# Nanobody substitutions against ribosomal RNA large subunit methyltransferase H

Target, ribosomal RNA large subunit methyltransferase H from Burkholderia ambifaria: MKLFILAVGHKMPGWIASGFDEYTKRMPPELRIELREIKPELRSGGRSAESVMAAERQKIEAALPKGARIVALDERGRDWTTMQLAQALPAWQQDGRDVAFVIGGADGLDPELKARADVLLRISSMTLPHGMVRVLLAEQLYRAWSITQNHPYHRA

Starting nanobody, numbered sequentially along its chain: QVQLVESGGGLVQAGGSLRLSCAASGFLGNIIATGWYRQAPGKEREFVAAIRWIEGITYYADSVKGRFTISRDNAKNTVYLQMNSLKPEDTAVYYCAVYQRSRDKSLGYTDYWGQGTQVTVSS

Folding the sequences together gives this model.
Amino acid sequence: MKLFILAVGHKMPGWIASGFDEYTKRMPPELRIELREIKPELRSGGRSAESVMAAERQKIEAALPKGARIVALDERGRDWTTMQLAQALPAWQQDGRDVAFVIGGADGLDPELKARADVLLRISSMTLPHGMVRVLLAEQLYRAWSITQNHPYHRA
Amino acid sequence: QVQLVESGGGLVQAGGSLRLSCAASGFLGNIIATGWYRQAPGKEREFVAAIRWIEGITYYADSVKGRFTISRDNAKNTVYLQMNSLKPEDTAVYYCAVYQRSRDKSLGYTDYWGQGTQVTVSS
Repeated sequence: MKLFILAVGHKMPGWIASGFDEYTKRMPPELRIELREIKPELRSGGRSAESVMAAERQKIEAALPKGARIVALDERGRDWTTMQLAQALPAWQQDGRDVAFVIGGADGLDPELKARADVLLRISSMTLPHGMVRVLLAEQLYRAWSITQNHPYHRA
Repeated sequence: QVQLVESGGGLVQAGGSLRLSCAASGFLGNIIATGWYRQAPGKEREFVAAIRWIEGITYYADSVKGRFTISRDNAKNTVYLQMNSLKPEDTAVYYCAVYQRSRDKSLGYTDYWGQGTQVTVSS
């Protein structure tokens, strides 16, 4: 099983890239994380948010691993605890499908994509900058793995 | 597998209302969401509305938001689309769809589609 993070957003600031890499580099080989950045669609020409999100959905779908479990990040998603995420990882590994976490752009994820995602997940009830979401997700994935291994990190 | 039968279409004047029904049968486990799509002559099929099966969260295309309401009756395995304030541009064949995670772990998901029901809105 590979973990994928499909994130709308391009040319991350250095502190975002460094923070993200800090946690993804700690992941075990069996839970390796691959980041796939999706170039944001421009709102130029009076394009509606719906049009922009639909175009981004097409790019996201093209970048999805075949047969992957889709975990869409959405503020109306489930409030999983770190322990619930830690319980999900072994179950996903046993299932064997790749897992793709999908993070939307400034306007959010297309409604059709969210409707069909295997899981809707909320990272925080607070509003976060789009680059920060991927850093928090990477940290939570490492923390969840550390719980499954009884690694001291999860107590920090 | 899943079988879907739509009903409730017909001819209606602009400003009128219709209620579409979609009865689902067969194996209904692992349903992620159900929804409605529509296709006008010479156009591509477009998303209308969806409801997530367990969470009950609803989604709408902007063109129908505030006028259409999707709902479900789990006891009857039926999905409804209440269409109010209908416009001529709502004229299309309306299709019910189910998005289901495959029971076969080597496969992804499958979409099941009904035969469609015609909705015609006259000016």

Every structure and binding outcome here is a computer prediction, not a measurement.

## CDR3 and the target's Arg97, Arg116 and Asp118

Could you say whether I57Y, Y99Q and G108I together favour binding? Prediction: they are neutral, and the starting design remains the current lead. Ile57 only brushes the target's Arg76 and Leu120, whereas Tyr57 rests against both and hydrogen-bonds to the Arg76 backbone. Gln99 keeps the tyrosine's contact with the target's Arg116 and adds a bond to its backbone. Ile108 covers the target's Gly67, Ala68 and Ile70, where glycine offered little. However, the binder's Asp62 and Arg101 each lose a hydrogen bond, perhaps offsetting these gains.

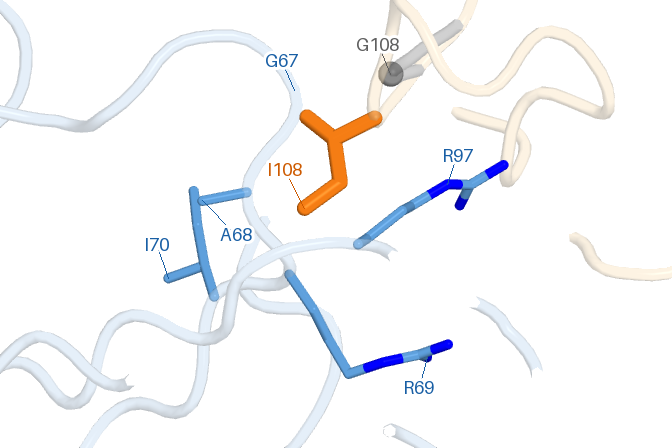
G108I near the target's Gly67, Ala68 and Ile70, with the old side chain gray, the new one orange and target residues blue. Throughout, dashed lines are the polar contacts of just the one model drawn; the description keeps to bonds found in a majority of the models.

Is the nanobody a worse binder after R101I and K105Q? Prediction: yes, far worse. In CDR3, Arg101 forms a salt bridge with the target's Asp118, bonds to its Ala68 backbone and lies against its Arg97. Isoleucine has neither charge nor side-chain hydrogen-bond donors, and it scarcely reaches the target. Position 105 makes only glancing contact either way, while the binder's Ser102 and Leu107 lose their backbone bonds to Arg97. Losing the arginine is the likelier cause, though it is not tested alone.

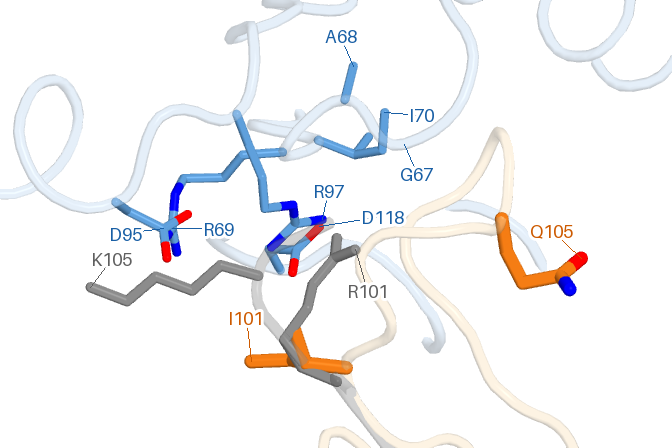
R101I and K105Q with the target's Ala68, Asp95, Arg97 and Asp118.

Does the mutant with E55T, R101K and Y109L hold the target more tightly? Prediction: seemingly not; its grip loosens greatly. No reliable binding position emerges, so only the old contacts can guide us. Glu55 has no consistent partner, and Tyr109 just grazes the target's Arg116. Lysine keeps the charge of Arg101 but lacks the broad guanidinium group that can bond in several directions, which may matter here.

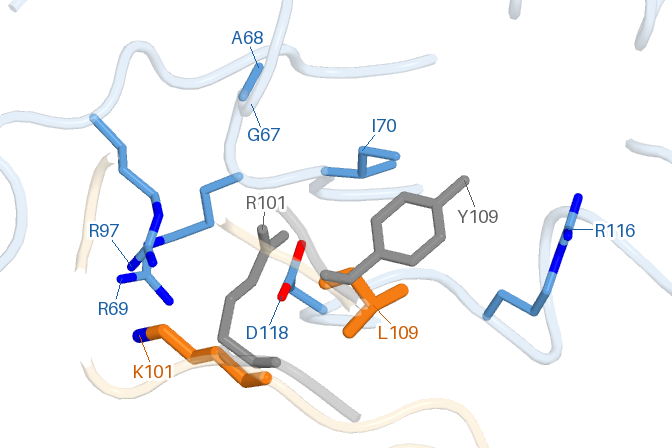
R101K and Y109L laid onto the earlier design's pose, near the target's Arg97, Arg116 and Asp118.

Is Y109N a favourable substitution? Prediction: yes, and this mutant becomes the current lead. The tyrosine ring hardly meets the target's Arg116, while the small asparagine amide hydrogen-bonds to the target's Asp118. The binder's Arg101 shifts its backbone partner from Ala68 to Asp118, and its Lys105 gains a bond to the target's Gln94 backbone, although its Leu107 lets go of Arg97. A compact hydrogen-bond donor seems to suit this acidic spot better than a bulky ring.

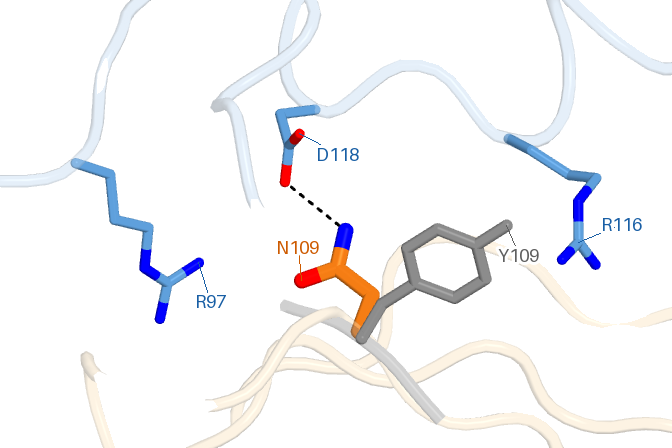
Y109N beside the target's Arg97, Arg116 and Asp118.

Do G29F, E55D and N109Y make a worse binder than the current lead? Prediction: yes, much worse, with no dependable pose. Tyr109 gives up the asparagine that bonds to the target's Asp118. Asp55 is shorter than the glutamate that now pairs with the target's Arg78, and Phe29 adds bulk in CDR1 where glycine had no regular contact. The starting design also has Tyr109, so that reversal alone probably cannot explain so large a drop.

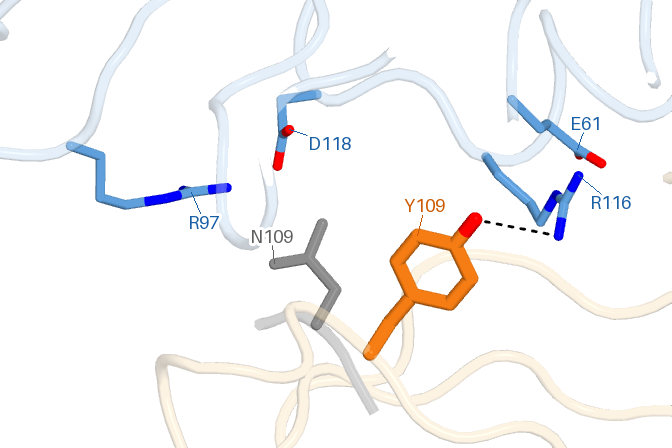
N109Y near the target's Arg97, Arg116 and Asp118.

Does the D104E mutant grip more tightly? Prediction: seemingly not; its grip stays similar, and the current lead is kept. Asp104 only skims the target's Arg97, and the longer glutamate finds no lasting partner. The binder's Tyr59 slips off the target's Arg76 at no evident cost.

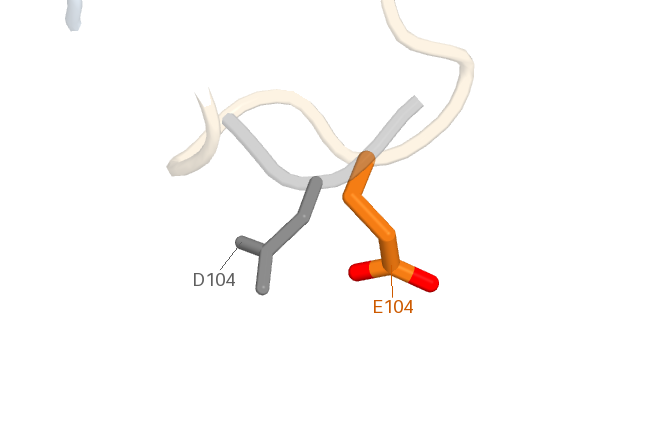
D104E, with no target residue close enough to draw.

Would you call Y99K, N109G and D111S favourable? Prediction: no, strongly unfavourable. Lys99 still lies against the target's Arg116 and bonds to its backbone, but it sets a positive charge beside that arginine. Meanwhile Ser111 gives up the aspartate's salt bridge to the same Arg116, and Gly109 has no side chain to bond to the target's Asp118. Any of the three could contribute.

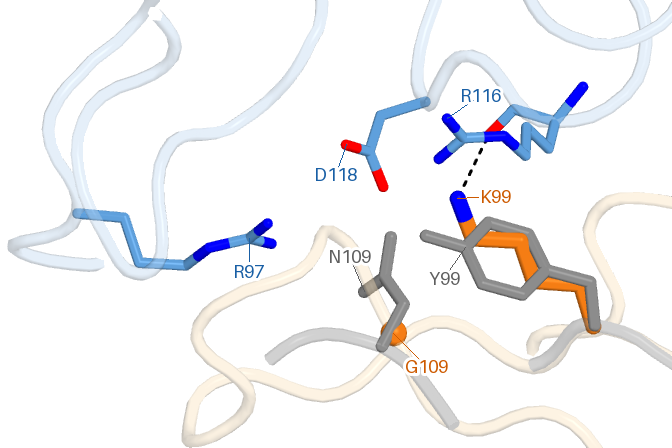
Y99K and N109G with the target's Arg97, Arg116 and Asp118.

## CDR2 and the target's Arg76 and Arg78

Is binding worse after I57L? Prediction: no, it is about the same, so Ile57 stays. Both isomers rest against the target's Arg76, suggesting that exact branching matters little here. The binder's Lys105 loses its bond to the target's Gln94 without apparent penalty.

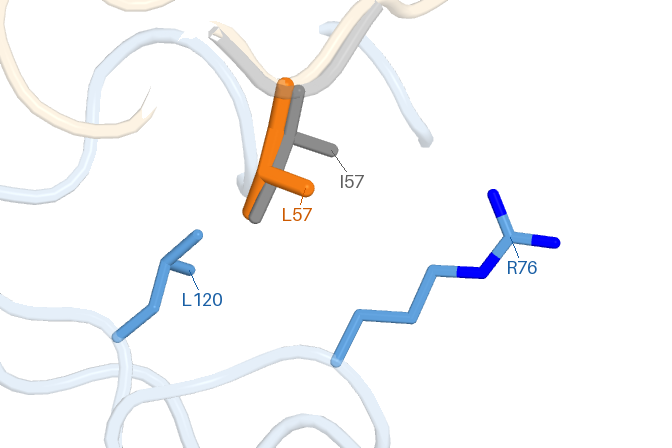
I57L beside the target's Arg76 and Leu120.

Does the mutant with I54E and T110K hold on more firmly? Prediction: seemingly yes, and it becomes the current lead, carrying both substitutions along with Asn109. Ile54 has no regular contact, whereas Glu54 forms a salt bridge with the target's Arg78, joining the binder's Glu55. Neither threonine nor lysine at 110 engages the target consistently. The new charge pair is the visible explanation, but the two substitutions are not separated.

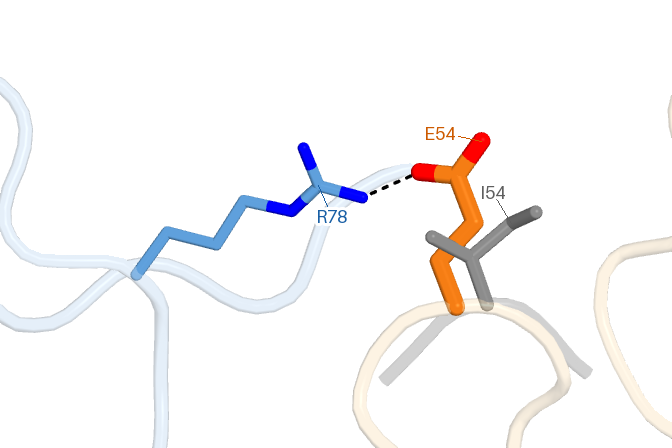
I54E next to the target's Arg78.

## Along the CDR3 loop

Can we count Y99E and K105Y as favourable? Prediction: no, they are unfavourable. Glu99 keeps the tyrosine's contact with the target's Arg116 and adds a salt bridge. Tyr105 sits against the target's Asp95 as lysine did, but without the complementary charge. Losing that charge or the ring at 99 may outweigh the new bridge; the contacts do not settle it.

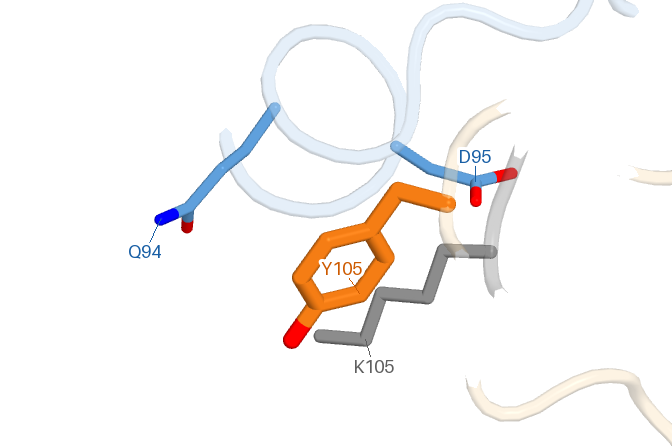
K105Y beside the target's Gln94 and Asp95.

Does S102R leave a poorer binder than the current lead? Prediction: no, it binds about the same, and is not carried forward. Neither serine nor arginine makes a lasting contact here, so the added charge has no partner. The binder's Asn109, which in the current lead also bonds to the target's Arg97, loses that bond with little effect.

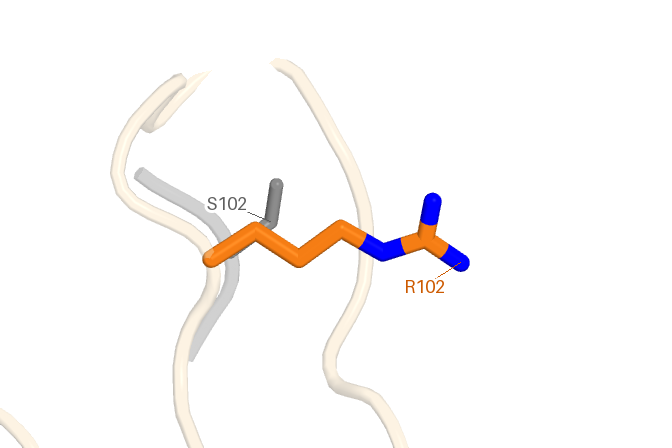
S102R, with no target residue within drawing range.

Does the D104Y mutant cling more tightly? Prediction: seemingly not; the grip is much the same, and Asp104 stays. Neither the acid nor the ring engages the target. Together with the glutamate mutant, this suggests a tolerant position outside the interface.

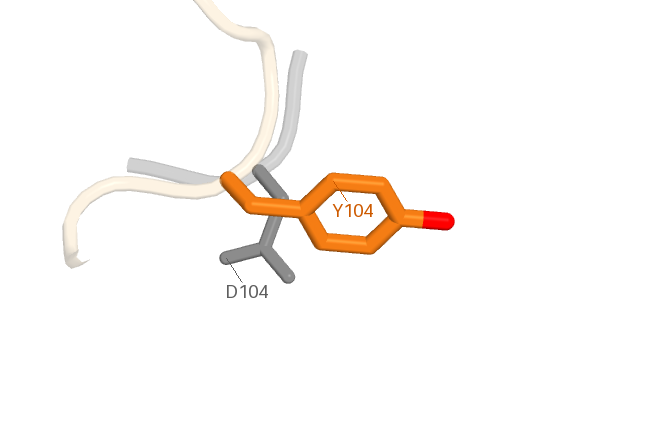
D104Y, with no target residue near enough to show.

## The loops around the target's Lys114 to Asp118

Could you say whether I32K, A50S and K105F help binding? Prediction: no, they are very unfavourable. In CDR1, Ile32 nestles against the target's Arg116 and Asp118, but Lys32 only grazes Asp118, possibly repelled by the arginine. Ser50, like alanine, just brushes the target's Ala115, and Phe105 abandons the lysine's contact with the target's Asp95. The binder's Phe47 also leaves the target's Glu112, and its Arg101 loses the Asp118 backbone bond, so the losses are widespread and hard to assign.

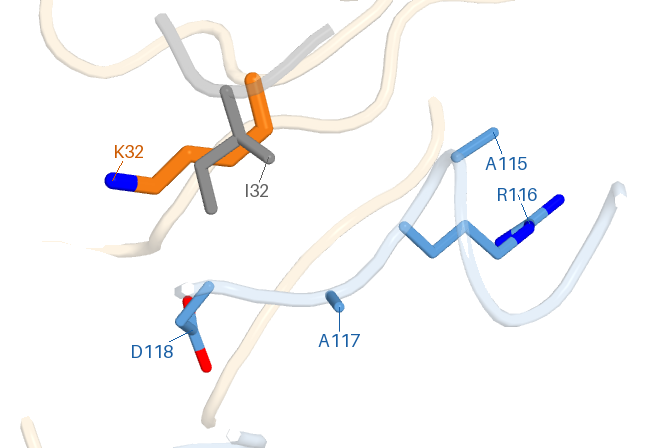
I32K near the target's Ala115, Arg116, Ala117 and Asp118.

Is the nanobody a worse binder after I32N alone? Prediction: no, about the same, and the current lead stands. Asparagine trades the isoleucine's close fit for hydrogen bonds to the target's Asp118 and to the backbone of its Arg116 and Ala117. The binder's Arg101 still touches Asp118 but loses its salt bridge and backbone bond there. The two binder residues may be competing for one partner.

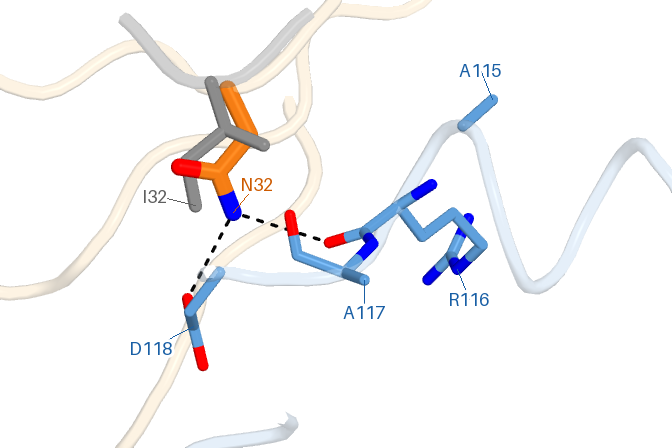
I32N near the target's Arg116, Ala117 and Asp118.

Does the mutant with E54I, N109Y and D111S hold on more tightly? Prediction: seemingly not; its grip loosens. Ile54 loses the salt bridge to the target's Arg78, as does the neighbouring Glu55, and Ser111 loses the one to the target's Arg116. Tyr109 lies against Arg116 and bonds to it, but forfeits the asparagine's bonds to the target's Arg97 and Asp118. Those new contacts apparently cannot repay the combined losses.

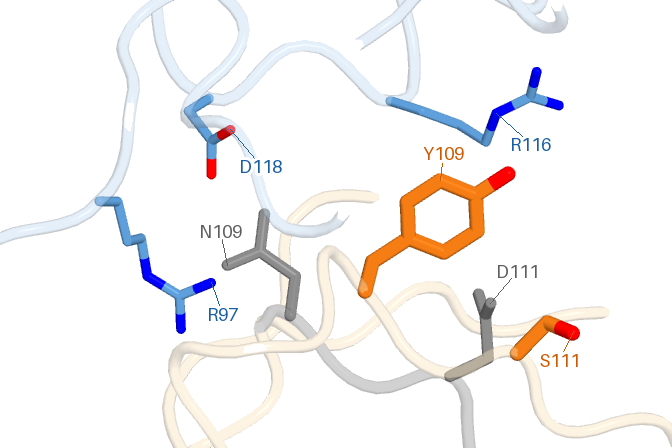
N109Y and D111S with the target's Arg97, Arg116 and Asp118.

Are A50P, R52F and K105R favourable substitutions? Prediction: no, highly unfavourable, and the binder finds no convincing pose. In CDR2, Arg52 hydrogen-bonds to the backbone of the target's Lys114, Ala115 and Ala117 at the end of a helix, which a phenylalanine ring cannot do. Proline could distort the binder at position 50, where alanine lightly touches Ala115. Arg105 preserves the charge of the lysine beside the target's Asp95, so the first two substitutions are the stronger suspects.

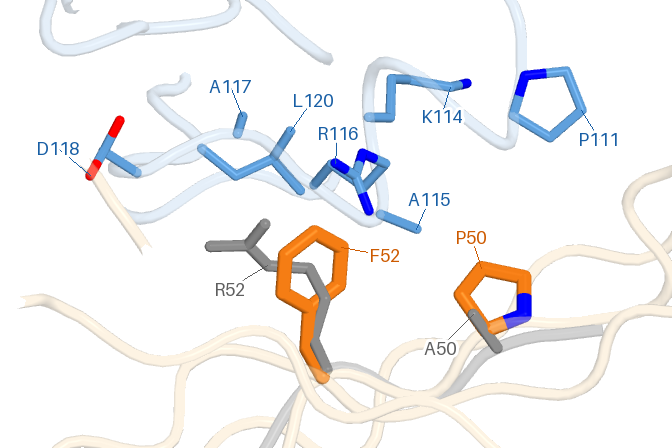
R52F and A50P laid onto the earlier design's pose, near the target's Lys114, Ala115, Ala117 and Leu120.

Do E55Y and Y59F make binding worse? Prediction: no, it stays about level, and neither is kept. Tyr55 replaces a salt bridge to the target's Arg78 with contact from its ring. Phe59 retains the tyrosine's contacts with the target's Pro111, Lys114 and Ala115, and extends to Arg76 and Leu120. The hydroxyl at 59 looks dispensable, as does the charge at 55 with Glu54 present, though opposing effects could be cancelling.

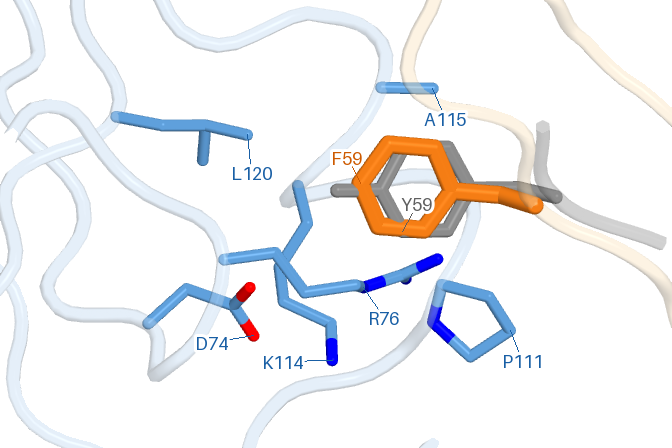
Y59F among the target's Arg76, Pro111, Lys114, Ala115 and Leu120.

Does the mutant with G29S, Y99F and S102T grip more firmly? Prediction: seemingly yes, and it becomes the current lead. Ser29, like glycine, has no regular target contact, and Phe99 lies against the target's Arg116 as tyrosine did. Unlike the serine it replaces, Thr102 bonds through its backbone to the target's Arg97. The binder's Arg103 gains a salt bridge to the target's Asp95, while its Arg101 loses the one to Asp118 and approaches the target's Arg78. CDR3 may be settling into a better position, but no single substitution can take the credit.

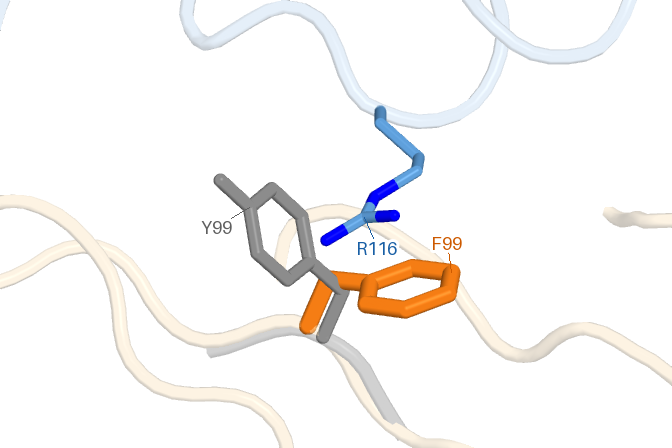
Y99F against the target's Arg116.

## The whole interface

The best design overall carries G29S, I54E, Y99F, S102T, Y109N and T110K. It is predicted to bind far better than the starting nanobody, with a confidently modelled interface.

Its sequence: QVQLVESGGGLVQAGGSLRLSCAASGFLSNIIATGWYRQAPGKEREFVAAIRWEEGITYYADSVKGRFTISRDNAKNTVYLQMNSLKPEDTAVYYCAVFQRTRDKSLGNKDYWGQGTQVTVSS

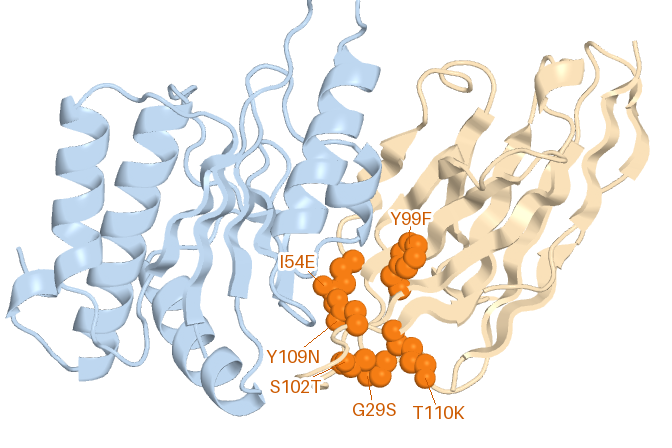
The final complex, with the target pale blue, the binder pale orange and side chains that differ from the start as orange spheres.

What does this target want from a binder? Along its helix from Pro111 to Arg116, the predictions favour keeping the binder's Arg52 for backbone hydrogen bonds and an aromatic ring at 59. The framework's Tyr37 and Phe47, never substituted, meet the target's Glu112. The target's Arg116 is best served by an uncharged side chain at 32, a ring at 99 and an acid at 111.

Around the target's Asp118 and Arg97, the predictions favour asparagine at 109, the only gain traced to a single substitution, and arginine at 101, although its salt bridge is dispensable. They also favour glutamate at 54 facing the target's Arg78, and a CDR3 that brings the Thr102 backbone to Arg97 and Arg103 to the target's Asp95. Positions 57 and 104 tolerate the alternatives tried.

The predictions argue against placing lysine at 32 or 99 near the target's Arg116, and against replacing the binder's Ala50, Arg52, Arg101, Lys105 or Asp111. Each of these warnings comes from mutants with several substitutions, so the individual blame remains uncertain.